Designing a minibinder against bacterial TsaE

The target is the tRNA threonylcarbamoyladenosine biosynthesis protein TsaE: MITTTCSMESEVYSSCSEDETHAVAAHFASRLEKGDIVTLSGDLGAGKTEFVRGICNYFDVEDIVSSPTFSIINVYTGRFRSGDAVRIVHVDLYRLKSKDELKTIGLEEWLALPDAIKLIEWPEKANGFLSQQHYHVEIRTLPGLEDRRKICISVVNAPCLGHVQK

The starting binder has 82 residues: GTIYPIIDAGKGIIYYIEKEEDGDFRVSSENDITEEDAEDAFEEVLIIDEELNEQVEIDGVSEEYDDDGERYFDVRVRRKKQ

Folding the sequences together gives this model.
Amino acid sequence: MITTTCSMESEVYSSCSEDETHAVAAHFASRLEKGDIVTLSGDLGAGKTEFVRGICNYFDVEDIVSSPTFSIINVYTGRFRSGDAVRIVHVDLYRLKSKDELKTIGLEEWLALPDAIKLIEWPEKANGFLSQQHYHVEIRTLPGLEDRRKICISVVNAPCLGHVQK
Amino acid sequence: GTIYPIIDAGKGIIYYIEKEEDGDFRVSSENDITEEDAEDAFEEVLIIDEELNEQVEIDGVSEEYDDDGERYFDVRVRRKKQ
Repeated sequence: MITTTCSMESEVYSSCSEDETHAVAAHFASRLEKGDIVTLSGDLGAGKTEFVRGICNYFDVEDIVSSPTFSIINVYTGRFRSGDAVRIVHVDLYRLKSKDELKTIGLEEWLALPDAIKLIEWPEKANGFLSQQHYHVEIRTLPGLEDRRKICISVVNAPCLGHVQK
Repeated sequence: GTIYPIIDAGKGIIYYIEKEEDGDFRVSSENDITEEDAEDAFEEVLIIDEELNEQVEIDGVSEEYDDDGERYFDVRVRRKKQ
């Protein structure tokens, strides 16, 4: 899990279906720009890949979107609402066993791509590689509410002491 | 500060709920919504926030306007008895 002591803002969403998870993802995706990094955490089956599908749907990705558990990295082509093309780099770190493997796949180079949106599942495996400001999405199930998800979205590694406002 | 953007995917309406300094909650939307809509949206927050649900209940809802003239609903809460 990648956390910091400085989280400036957070949003908490509710979802009780795949359609609602896709709607939450689309609302969030509308703020994404080239270069942005999004990390996604949650237990197996919590809905991380469904959330990624929702983001990809927003960007009109025509590729079949599935977790790249074997390949570790998939790259899709999508479009902003303006029509401008965007690359989406979908990373799943579930199977990684060591930090040496992170260097082998070139994770730092993928994260640094200025013209791509990067979506990282299981970011806990990449501790030490995510120092940039990025979005974090945490998806939790709720005991006793089988279809319900609590989806928390926050900004990580944002400057928190430099604000002098109103 | 935590914001709860409650999405009604069927209607395409987003309700923005946030806690105010006095402990009450503000509900707003870019769409025209009713007092009942605002109350229903806040009840969704209680579903996903178990700690809050154990501590408070709705005491009233009223239409308000901020300093810029933007419309919102004030959801007043009170501590649950026992």

The binder's first strand pairs with the target strand at Ser10 and Val12 and reaches a target helix bearing Glu20, Ala23, Val24 and His27. The binder's first helix meets target Ser14, Leu142 and Arg148. All structures and effects on binding are computed predictions, not measurements.

Each trial alters the current lead, the best design so far, and is compared with it. Residues belong to the binder unless marked as the target's.

Problem 1. Is predicted binding gained or reduced with Ile7Tyr and Ile48Trp?

Solution. Greatly reduced. Ile7, on the first strand, nestles among target Tyr13, Ala23, Val24 and His27, while helical Ile48 rests against target Ser14 and Leu142. The variant cannot be placed reliably, perhaps because one or both aromatic rings are too bulky.

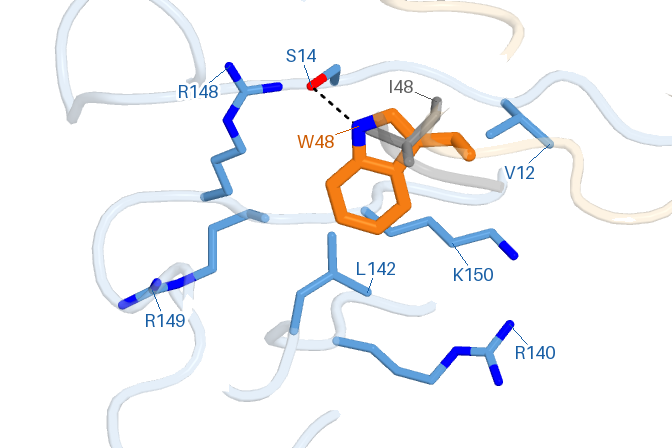
Ile48Trp near target Ser14 and Leu142, with the old side chain gray, the new one orange and target residues blue. These views use one predicted model apiece and draw its polar contacts as dashes; the discussion ignores those that don't recur across predictions.

Problem 2. True or false: the Ile3Arg and Tyr4Leu variant is predicted to bind less tightly than the current lead.

Solution. True, it is expected to bind less tightly. Ile3 makes backbone hydrogen bonds with target Ser10 and Val12, and Tyr4 leans on that valine. No dependable binding arrangement emerges for the variant, so neither substitution can be singled out.

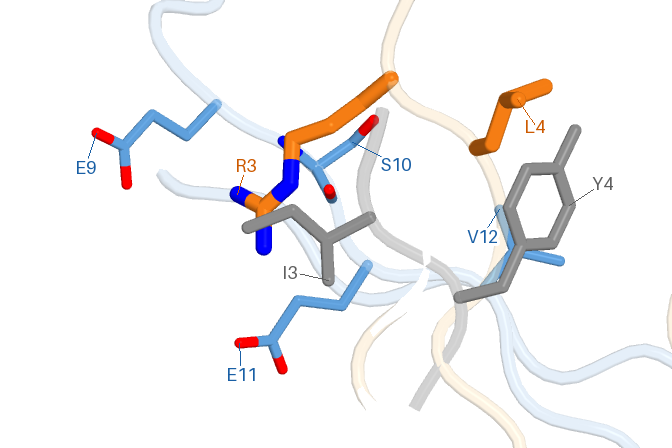
Ile3Arg and Tyr4Leu, laid onto the earlier design's pose, beside target Glu9 to Val12.

Problem 3. Is the Tyr16Arg variant predicted to bind more strongly?

Solution. No, it appears to bind far more weakly. Tyr16, on the second strand, lies against target His27. With arginine the binder's placement is uncertain, suggesting that a flexible, charged chain replaces the ring poorly.

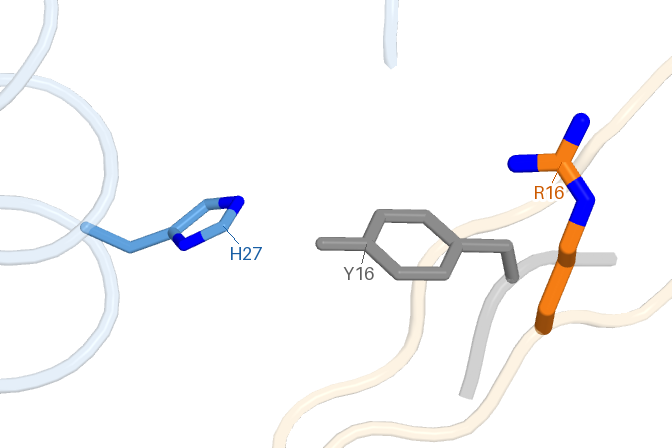
Tyr16Arg beside target His27.

Problem 4. Comment on whether Ile3Arg with Gly12Asn favours or disfavours predicted binding.

Solution. The pair favours it, and both substitutions are carried forward. Arg3 keeps the backbone pairing and adds a salt bridge to target Glu9, although Pro5 loses contact with target Val12. Position 12, on the second strand, has no lasting target contact before or after. A positive charge plausibly suits this acidic target strand, but its effect is not isolated.

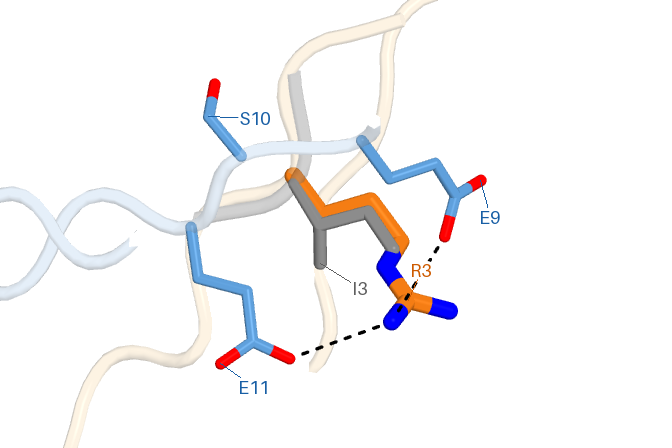
Ile3Arg beside target Glu9, Ser10 and Glu11.

Problem 5. For predicted binding, is Ala9Gly an upgrade or a downgrade?

Solution. A large downgrade. Ala9 sits in a loop against target Glu20, and the glycine variant has no convincing placement. Removing the methyl group may both cost that contact and loosen the loop.

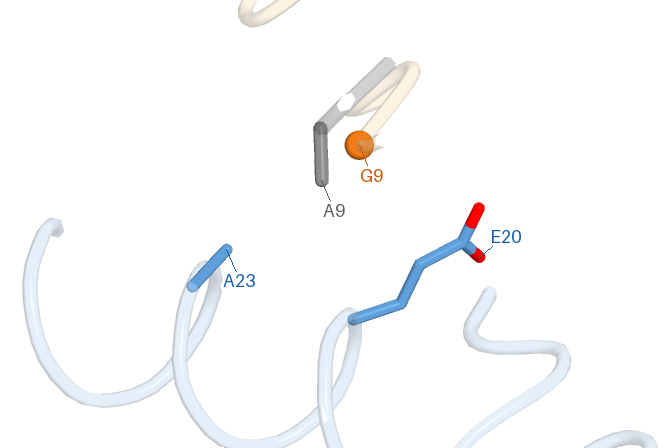
Ala9Gly near target Glu20 and Ala23.

Problem 6. For Asp49Glu, indicate the direction of any change in predicted binding.

Solution. Upward: modelled binding improves, and Glu49 joins the current lead. Asp49, in a loop, has no steady partner, whereas glutamate forms a salt bridge with target Lys150. Its extra methylene probably supplies the reach. The gain comes despite Ile48 losing a contact with target Val12.

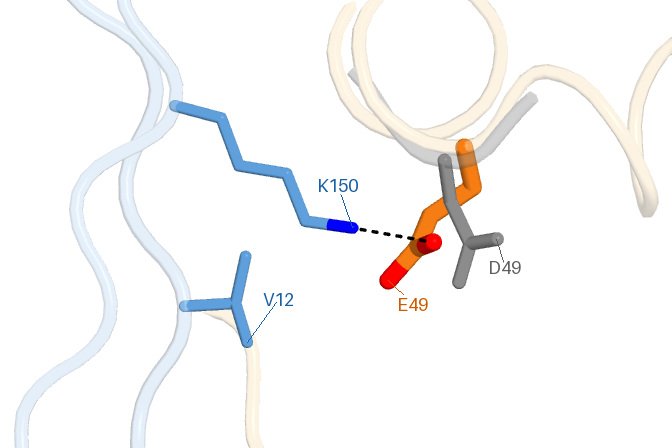
Asp49Glu near target Val12 and Lys150.

Problem 7. Is predicted binding gained or reduced with Arg3Glu and Ile48Val?

Solution. Reduced. Arg3, which in the current lead bridges to target Glu11, gives way to a like charge beside that residue, though the backbone pairing survives. The shorter Val48 keeps target Ser14 and Lys150 but loses target Leu142. Repulsion, lost packing or both may outweigh new hydrogen bonds from the Val48 backbone to target Lys150 and from Thr2 to target Ser10.

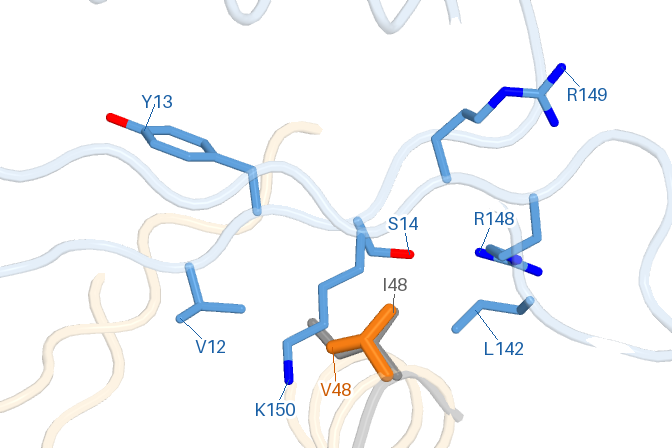
Ile48Val near target Ser14, Leu142 and Lys150.

Problem 8. True or false: the Glu44Gly and Glu49Met variant is predicted to bind less tightly than the current lead.

Solution. True, by a wide margin. Helical Glu44 hydrogen-bonds to target Ser14 and pairs with target Arg148, while Glu49 pairs with target Lys150. The variant yields no trustworthy complex. Losing both acids probably strips this basic patch of its partners, and glycine may also weaken the helix.

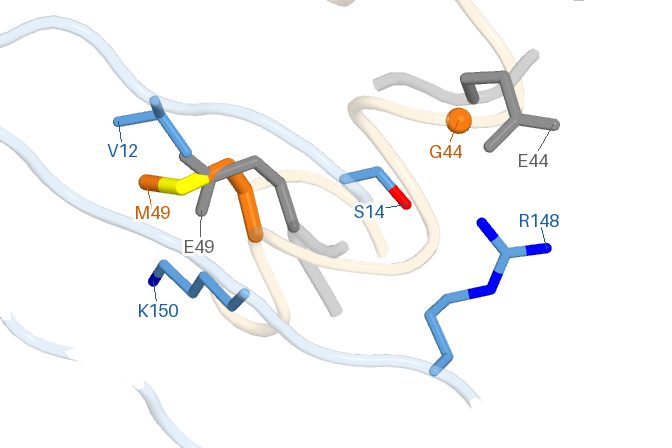
Glu44Gly and Glu49Met near target Ser14, Arg148 and Lys150.

Problem 9. Is the Ile7Arg variant predicted to bind more strongly?

Solution. No, it appears to bind far more weakly. Where isoleucine fits against target Tyr13, Ala23, Val24 and His27, arginine only grazes the alanine. This largely nonpolar patch seems ill suited to a charge, and added contact between Glu44 and target Ser14 does not compensate.

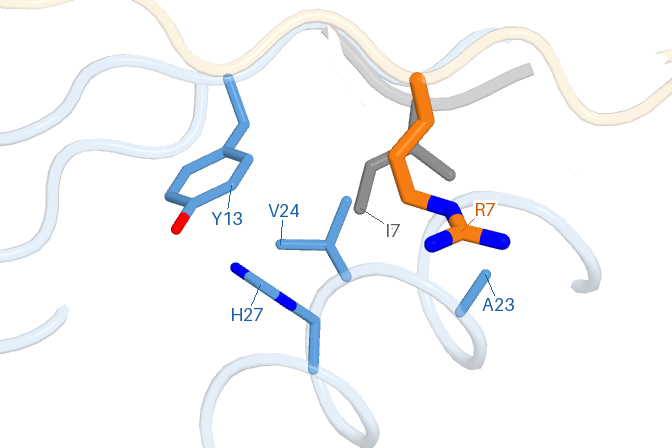
Ile7Arg beside target Tyr13, Ala23, Val24 and His27.

Problem 10. Comment on whether Ile47Asp favours or disfavours predicted binding.

Solution. It disfavours it. Helical Ile47 rests on target Arg148. Aspartate keeps that contact and adds a salt bridge, while Arg3 gains one with target Glu9, so the contacts do not explain the loss. Aspartate's low helix propensity, or the cost of shedding its water, may contribute.

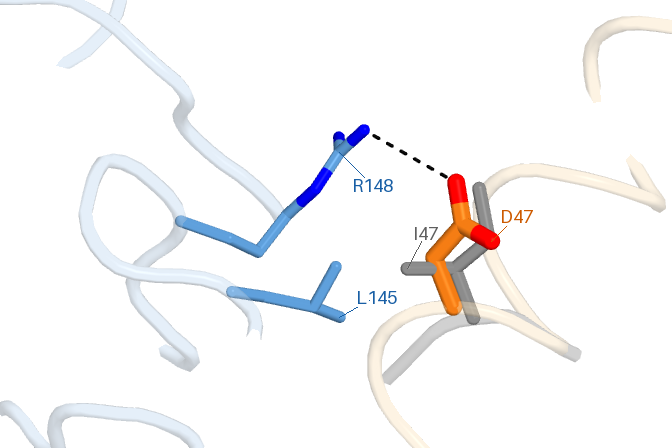
Ile47Asp near target Leu145 and Arg148.

Problem 11. For predicted binding, is Ile14Tyr an upgrade or a downgrade?

Solution. A large downgrade. Both side chains touch target His27 from the second strand, so the contacts offer no explanation. The larger ring may be hard to accommodate.

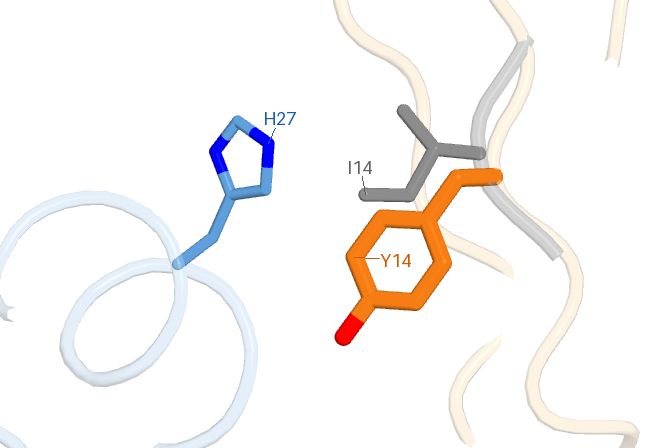
Ile14Tyr beside target His27.

Problem 12. For Pro5Val with Lys19Met, indicate the direction of any change in predicted binding.

Solution. No directional change, so neither is kept. Like proline, Val5 touches target Glu11 and Tyr13, and its backbone amide allows a new hydrogen bond with target Val12. Meanwhile Ile14 loses contact with target His27. Position 19, on the second strand, has no steady target contact in either form.

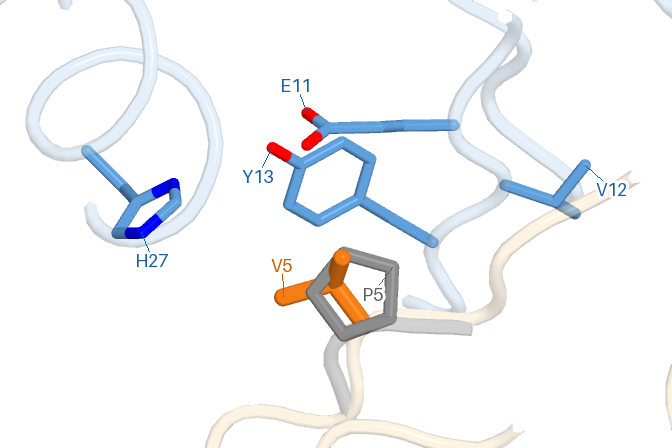
Pro5Val beside target Glu11, Val12 and Tyr13.

Problem 13. Is predicted binding gained or reduced with Pro5Val and Ala9Met?

Solution. Gained, and both enter the current lead. Val5 again adds the backbone bond to target Val12. Ala9 only brushes target Glu20 and Ala23, whereas the longer Met9 lies against both and reaches target Asp19. Since Pro5Val brings no net gain alongside Lys19Met, methionine is the likelier contributor, though it is not tested alone.

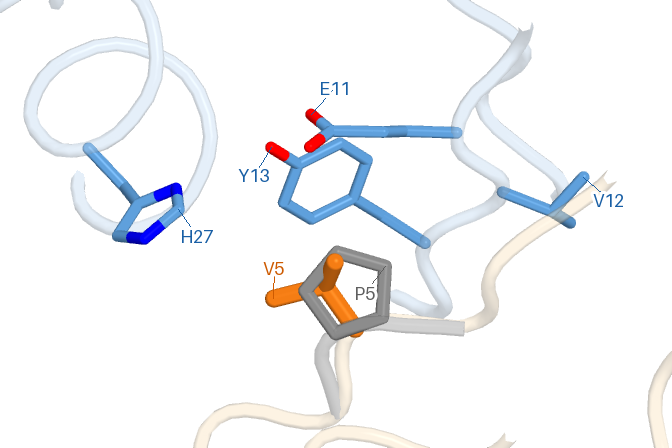
Pro5Val near target Glu11, Val12, Tyr13 and His27.

Problem 14. True or false: the Val5Ile and Asp37Glu variant is predicted to bind less tightly than the current lead.

Solution. False; computed binding is roughly equal, and the current lead stands. Ile5 retains valine's contacts and adds target His27, while helical position 37 has no lasting contact either way. Both beta-branched side chains seem to suit the strand.

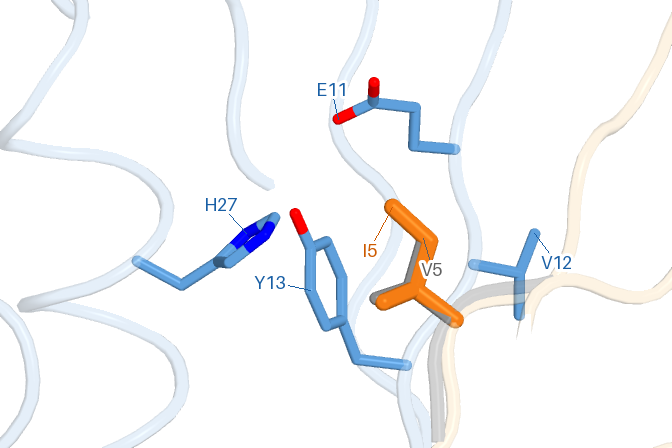
Val5Ile near target Glu11, Tyr13 and His27.

Problem 15. Is the Val5Phe and Met9Arg variant predicted to bind more strongly?

Solution. No, it appears to bind far more weakly. Phe5 keeps valine's contacts. Arg9 hydrogen-bonds to the backbone of target Asp19 and still touches target Ala23, but leaves target Glu20. Arg3 also loses its bridge to target Glu11, and Ile7 its contact with target His27, suggesting that one or both larger residues disturb the surrounding fit.

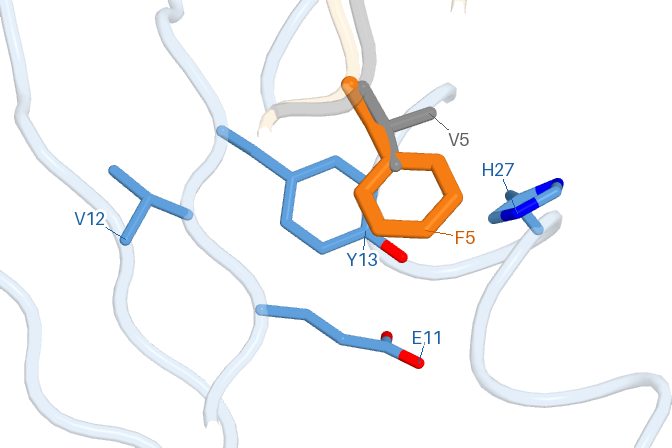
Val5Phe near target Glu11, Tyr13 and His27.

Problem 16. Comment on whether Ile48Thr favours or disfavours predicted binding.

Solution. It disfavours it. Threonine stays against target Ser14 and Lys150 and hydrogen-bonds to the serine, but gives up target Leu142 and Arg148. As with valine, a shorter side chain misses the leucine, so nonpolar reach seems to matter more than an extra hydrogen bond.

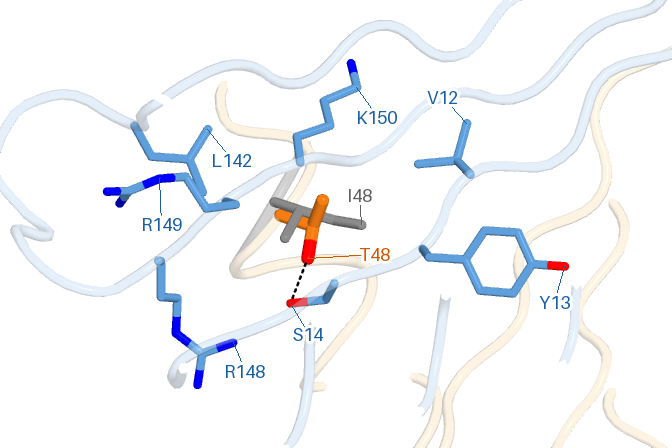
Ile48Thr near target Ser14, Leu142, Arg148 and Lys150.

The best design overall comes from trial 13 and is predicted to bind far better than the start, with a confidently modelled interface. It carries Ile3Arg, Pro5Val, Ala9Met, Gly12Asn and Asp49Glu.

Final sequence: GTRYVIIDMGKNIIYYIEKEEDGDFRVSSENDITEEDAEDAFEEVLIIEEELNEQVEIDGVSEEYDDDGERYFDVRVRRKKQ

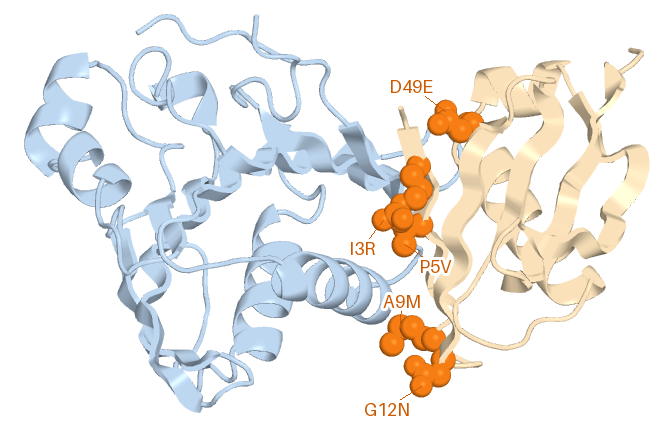
The whole final complex, with the target pale blue, the binder pale orange and side chains that differ from the start as orange spheres.

The predictions favour a binder strand paired with target Ser10 and Val12, carrying arginine at position 3 near the target's glutamates and valine or isoleucine at position 5. Against the target helix they favour Ile7 and a long nonpolar residue such as Met9, with Ile14 and Tyr16 left in place. At the basic patch they favour Glu44 and Glu49 facing target Arg148 and Lys150, with isoleucine at positions 47 and 48.

As single changes, they disfavour arginine at 7 or 16, glycine at 9, tyrosine at 14, aspartate at 47 and threonine at 48. Combinations that put aromatics at 7 and 48, reverse the charge at 3 or remove both acids at 44 and 49 also fare poorly. On this target, a new polar contact is not enough reason to replace a well-fitted nonpolar side chain.